Scientist: The target is a gamma-glutamylcyclotransferase from Betaentomopoxvirus, possibly just one domain of it: MYKYYFGYGANQNINYLIKRYNNYNFINYKIGIILNYSFKLCYSEIIDSVISTVVRDNNNIIYGVLYEISNEMLHLFDKQEHIDKNVYKRIKLPVIILSEEKIVEAYVYQAINDKDTRMASNFYIYKNIILDAVNNILDYPLWYKKYINYKFQDYYDNSNFYHNNLRT

The starting design is an 87-residue minibinder: SLSKEEKNWIRALVKLLLGKEVSVEKVKEVRERLKEIKDIAMFNAVARNLEDYIDEAEDPDSEEIKELRELLEEMREDIKKLKEEEN

Where do they meet?

Colleague: The target site spans strand residues I33, L35, N60, I61, Y63, I96, I97 and E101, loop residues N36, N58, N59, L98, L138, D139 and P141, and helical residues L142, W143 and K146. The binder's first helix faces target L98 and E101, while its third runs from target N59 across to W143. All structures and binding effects here are computed, not measured.

Scientist: Call the best design at each point the parent. What do the binder replacements L2M, A41Q, R48Y and N49Y do together?

Colleague: Predicted affinity is far lower, with no reliable pose. In the parent, third-helix A41 nestles against target N36 and N60 and shares a backbone hydrogen bond with N58. Binder R48 and N49 hydrogen-bond to target N60 and W143, respectively. Bulkier side chains may crowd this face, but none can be singled out.

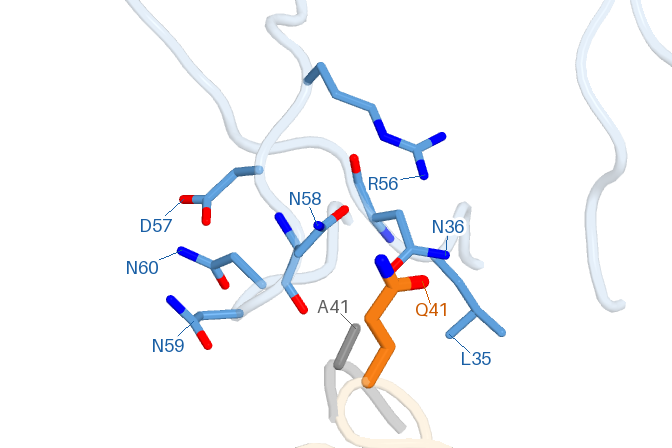
A41Q overlaid on the parent's pose near target N36, N58 and N60, with the old side chain gray, the new one orange and target residues blue. These views use one predicted model apiece and draw its polar contacts as dashes; the description keeps to bonds found in a majority of the models.

Scientist: And R11N, L17R, R48K and D52E?

Colleague: This mutant is expected to be a much weaker binder, and its placement is uncertain. The replacements remove the arginine that forms a salt bridge with target E101, put a charge near hydrophobic target I33, and alter the residues hydrogen-bonding to target N60 and the L142–W143 backbone. Any could contribute.

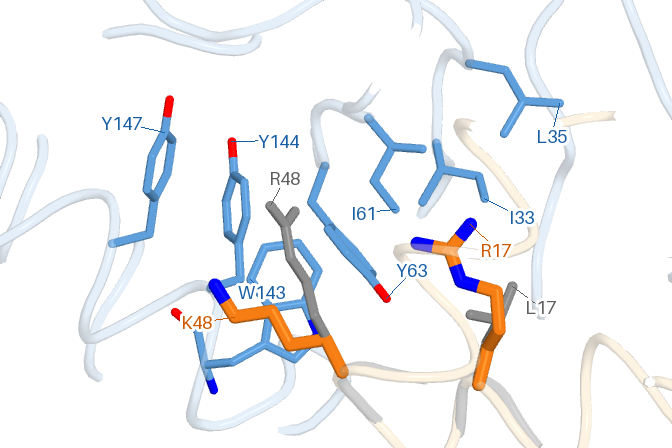
L17R and R48K overlaid on the parent's pose near target I33, Y63 and W143.

Scientist: What about L18R with D39N?

Colleague: Predicted affinity is higher, so this becomes the parent. In the first helix, R18 keeps leucine's contact with target L98 and adds a salt bridge to D139. Arginine plausibly suits this spot because it has both a nonpolar stem and a charged tip, though D39N may share the credit. That loop position still only grazes target L35 and N36, and binder N49 loses its hydrogen bond to target W143.

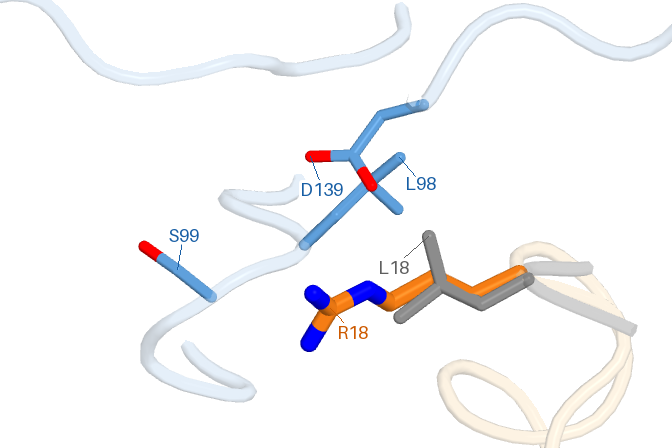
L18R beside target L98, S99 and D139.

Scientist: How does A41K with K83E fare?

Colleague: The pair is expected to reduce affinity sharply, and no dependable pose emerges. Lysine may not fit where alanine sits against target N36, N59 and N60. K83, in the binder's fourth helix, only brushes target N59, though its charge reversal could also matter.

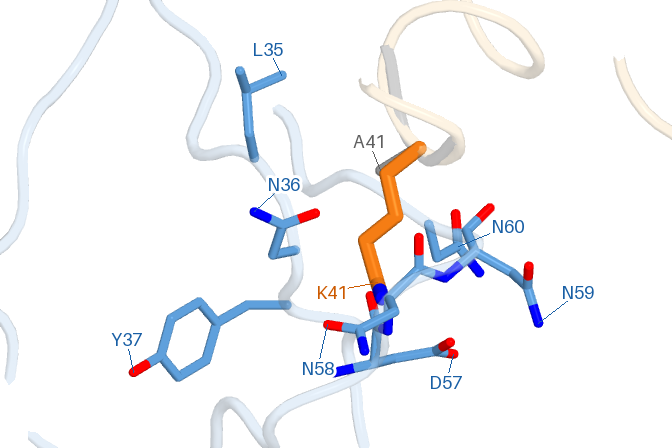
A41K overlaid on the parent's pose among target N36, N58, N59 and N60.

Scientist: What does R48F do alone?

Colleague: It is expected to give a weaker binder. Phenylalanine still lies against target W143 but cannot make arginine's hydrogen bond to N60. Binder N49 also loses a hydrogen bond it has in the parent, to target Y63. A purely nonpolar ring may be a poor match for this partly polar spot.

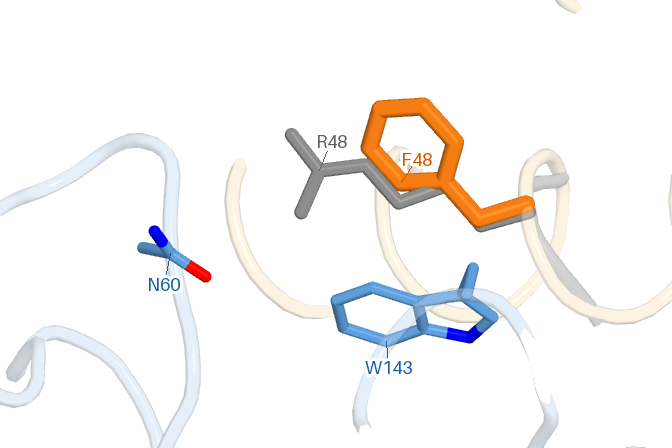
R48F with target N60 and W143.

Scientist: Take R11N, K15Y, A41H and E86I.

Colleague: Predicted affinity is much lower, without a trustworthy pose. Asparagine cannot keep R11's salt bridge to target E101, and histidine puts a ring in alanine's tight space. Binder K15 and E86 are marginal to the parent's interface, so I suspect the other two, without being able to separate them.

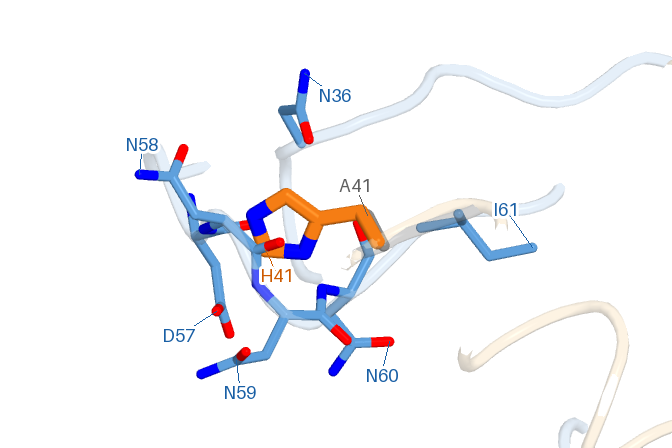
A41H overlaid on the parent's pose near target N36, N58, N59 and N60.

Scientist: And the combination K7R, V14F, M42L and R48H?

Colleague: It is expected to enhance affinity, and it becomes the parent. First-helix F14 retains valine's contacts with target L98 and E101 and also reaches I96, while binder L17 settles against target I33. Fuller hydrophobic coverage is a plausible reason, though no replacement is isolated. Binder L42 meets target L35 as methionine does, and position 7 stays off the interface. Binder H48 touches target W143 without bonding to N60, and binder R11 eases away from target E101, so neither of those arginine interactions appears essential.

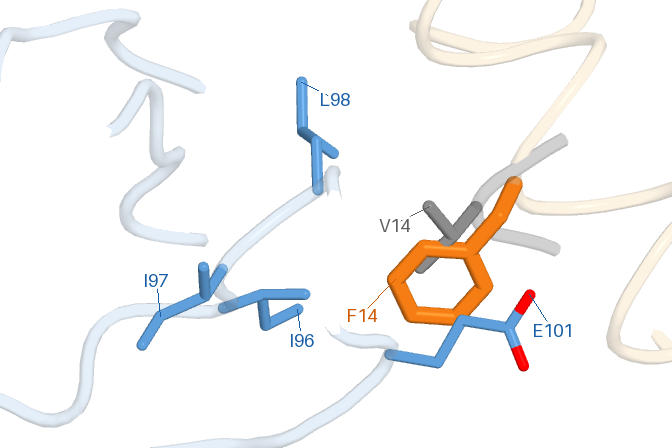
V14F beside target I96, I97, L98 and E101.

Scientist: What happens with R11I, L42S, A45K and D52E?

Colleague: A far weaker binder is expected, with no convincing pose. Serine shrinks the hydrophobic partner of target L35, and lysine brings bulk and charge to where alanine meets target I61. Glutamate lengthens the side chain that hydrogen-bonds to the target's L142–W143 backbone. Each is a possible cause, while binder R11 is already peripheral.

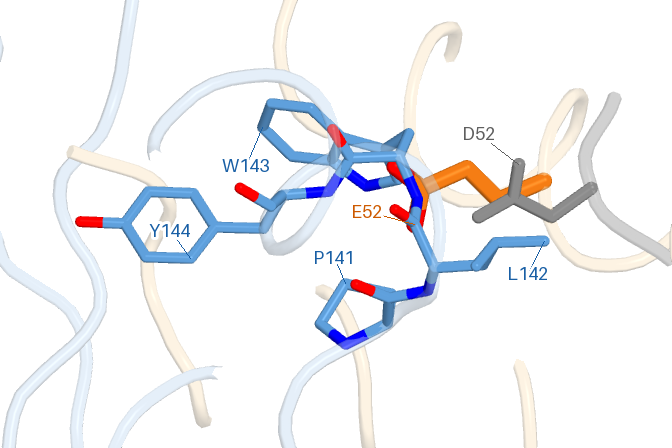
D52E overlaid on the parent's pose near target P141, L142 and W143.

Scientist: What about N49A by itself?

Colleague: Predicted affinity is higher, and the replacement carries forward. In the parent, this third-helix asparagine hydrogen-bonds to target Y63 and rests on P141. Alanine merely grazes target W143, while binder R18 gains packing against target D139. The local contacts don't explain the gain. Perhaps alanine favors the helix, or avoids the cost of stripping water from an amide.

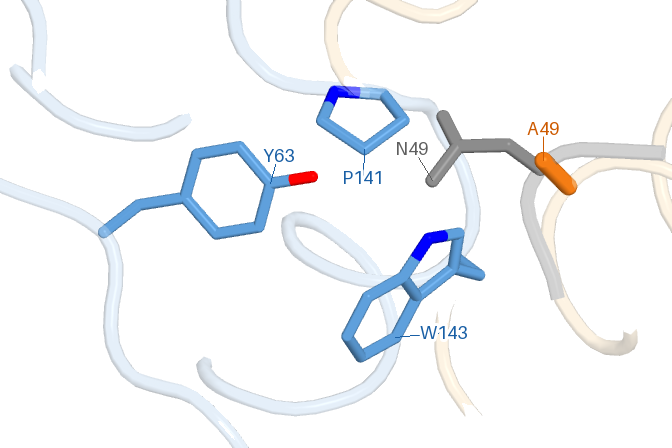
N49A with target Y63, P141 and W143.

Scientist: How about F14V, I37M, N39S and A49N?

Colleague: Together they are expected to reduce affinity greatly. Valine no longer reaches target I96, and the restored asparagine touches target P141 without bonding to Y63. Binder L17, R18 and A41 lose packing against target L98, D139 and N59, respectively. Positions 37 and 39 have little or no target contact, so the two reversions are the likelier causes.

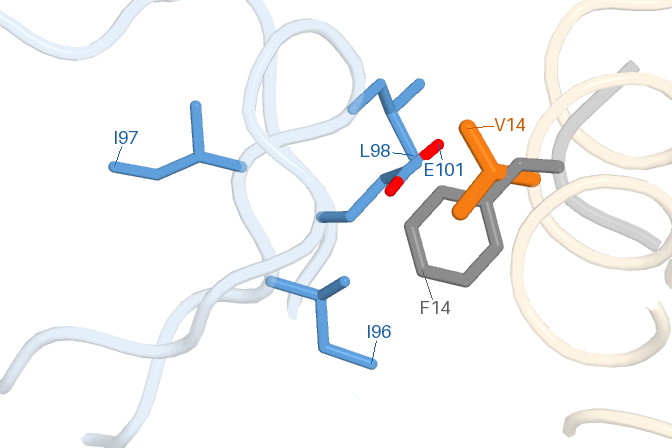
F14V beside target I96, L98 and E101.

Scientist: And K83R?

Colleague: Predicted affinity is essentially unchanged, so the parent stays. Arginine turns lysine's glancing contact with target N59 into a hydrogen bond. At this edge of the interface, such a bond may be worth little more than the bonds to water it displaces.

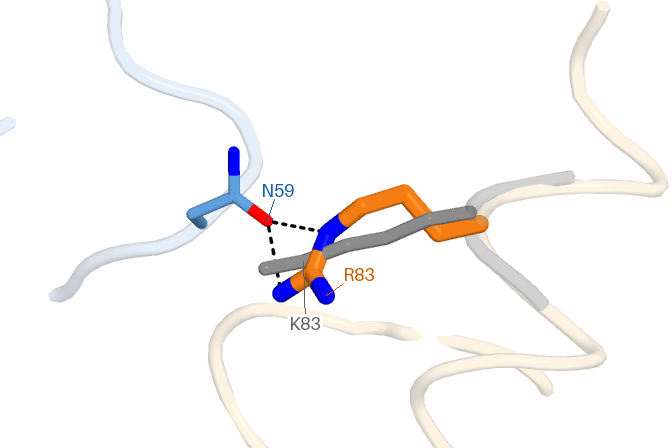
K83R with target N59.

Scientist: What does D52W do?

Colleague: It is expected to reduce affinity drastically, leaving no credible pose. The parent's third-helix aspartate lies against target L142 and W143 and hydrogen-bonds to the W143 backbone. A short carboxylate is well suited to accepting a bond from a backbone NH at the start of a helix. Tryptophan cannot do that and is probably too large.

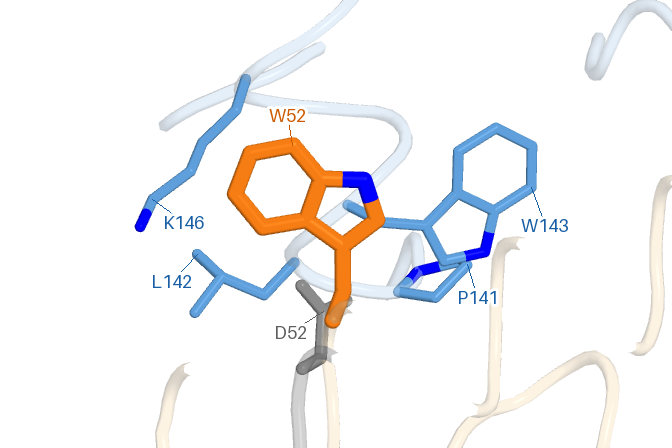
D52W overlaid on the parent's pose near target L142, W143 and K146.

Scientist: What about K4E, E21P, S23E and K83Q?

Colleague: This mutant is expected to be a stronger binder and becomes the parent. Q83 hydrogen-bonds to target N59, and the other replacements make no lasting target contact. Since K83R bonds to the same residue without a predicted gain, that bond alone is an insufficient explanation. The more negative charge or a stiffer loop from proline might contribute.

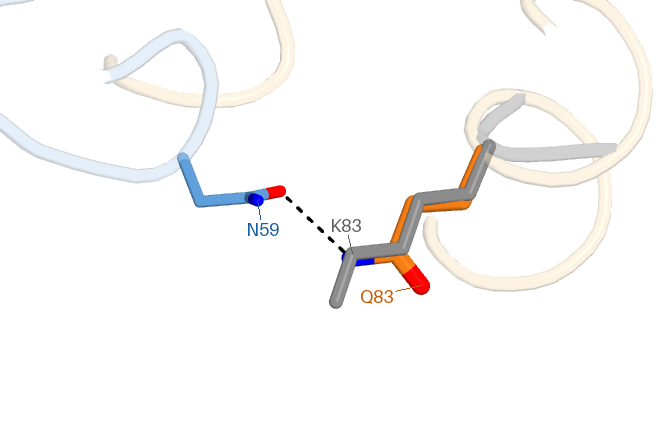
K83Q with target N59.

Scientist: How does E56L compare?

Colleague: Predicted affinity is about the same, and the parent keeps its glutamate. Either third-helix side chain rests on target L142, suggesting that glutamate's nonpolar stem already suffices. Binder R18 gains a hydrogen bond to the target's L98 backbone, with no evident benefit.

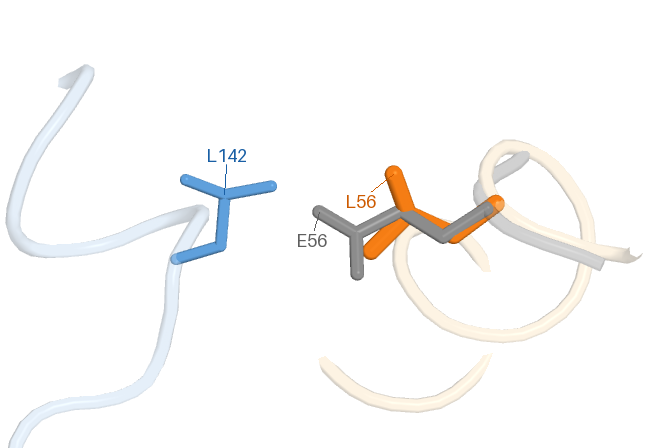
E56L with target L142.

Scientist: And A41T alone?

Colleague: Predicted affinity is far lower, and the pose cannot be trusted. Threonine is only modestly larger than alanine, but it branches next to the backbone. I infer that the space among target N36, N59 and N60 is too tight for it while the backbone bond to N58 holds. That also fits the mutants carrying glutamine, lysine or histidine here.

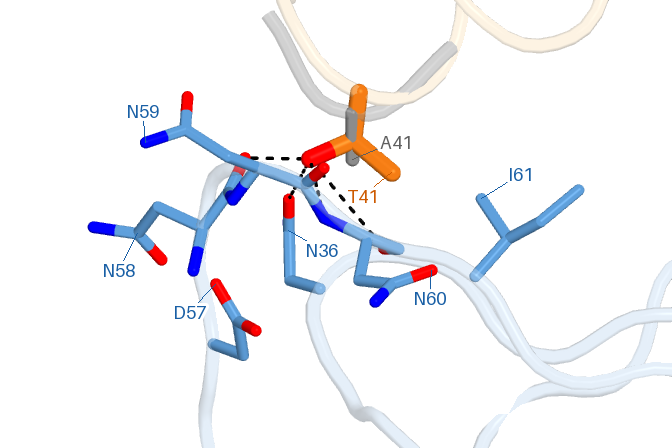
A41T overlaid on the parent's pose among target N36, N58, N59 and N60.

Scientist: Consider R11K, L17W, I40Y and E56R.

Colleague: The mutant is expected to be a much weaker binder, with no well-defined pose. In the parent, L17 fits against target I33 and L98, its backbone hydrogen-bonded to Y63, and binder I40 leans on target N59. Large rings may crowd either spot. Arginine also reverses the binder's charge beside target L142, so the cause remains open.

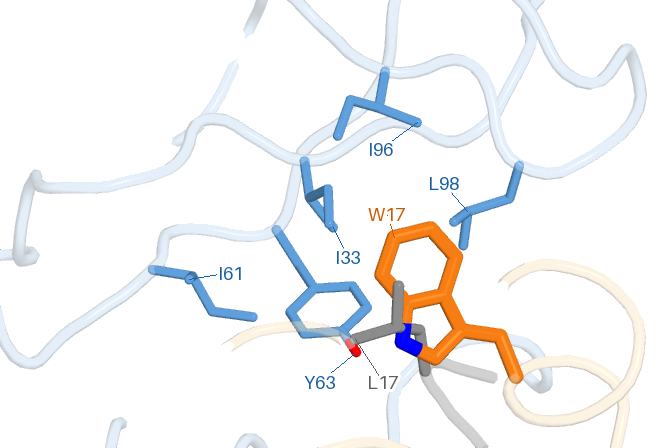
L17W overlaid on the parent's pose near target I33, Y63 and L98.

Scientist: What about F14M with L17E?

Colleague: The pair is expected to reduce affinity substantially. Methionine keeps target L98 but loses I96 and E101. Glutamate hydrogen-bonds to target Y63 and touches P141, giving up I33 and L98. The binder seems to shift: its L2 now meets target E101, K102 and I103, while its R18 loses packing on target L98 and D139, and its A41 on N59. Losing hydrophobic coverage probably unseats the first helix.

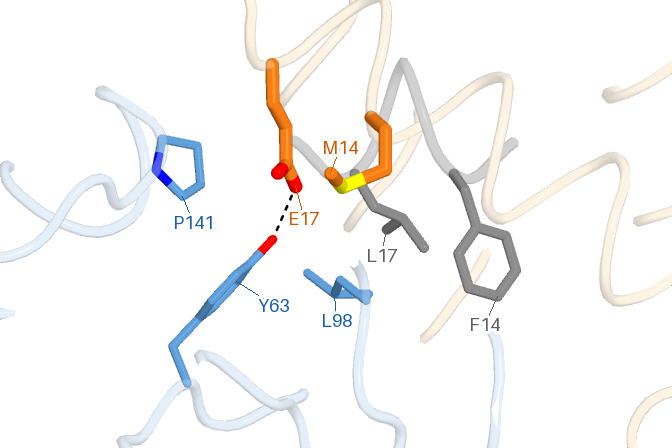
L17E and F14M near target Y63, L98 and P141, with the parent overlaid on the mutant's pose.

Scientist: Which design comes out best overall?

Colleague: The one carrying K4E, K7R, V14F, L18R, E21P, S23E, D39N, M42L, R48H, N49A and K83Q. Its predicted affinity is far higher than the starting design's, and its interface is modelled with confidence.

Its sequence is: SLSEEERNWIRALFKLLRGKPVEVEKVKEVRERLKEIKNIALFNAVAHALEDYIDEAEDPDSEEIKELRELLEEMREDIKKLQEEEN

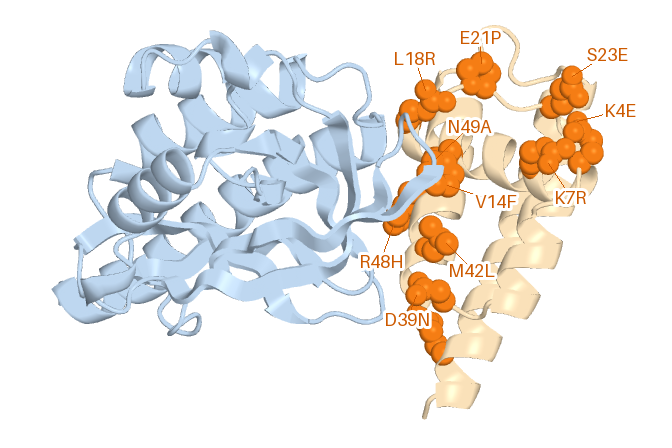
The final complex, with the target pale blue, the binder pale orange and side chains that differ from the start as orange spheres.

Scientist: So what does this target want from a binder?

Colleague: The predictions favor hydrophobic coverage of target I33, I96 and L98 by binder F14 and L17, with R18 reaching toward target D139. Along the third helix, they favor alanine at 41, close against the target's N58–N60 stretch, and a short aspartate at 52 for the target's W143 backbone. Between these, alanine is preferred to asparagine at 49. The best design also sets I40 on target N59, L42 on L35, A45 on I61 and H48 on W143, and has N44 and Q83 hydrogen-bonding to target N59, though their separate contributions are unknown.

The predictions argue against enlarging binder position 41, tryptophan at 52 and phenylalanine at 48. Less directly, they disfavor shrinking F14 or putting charge or a large ring at 17. An extra hydrogen bond or a more hydrophobic residue at the rim, as at 83 and 56, need not raise predicted affinity.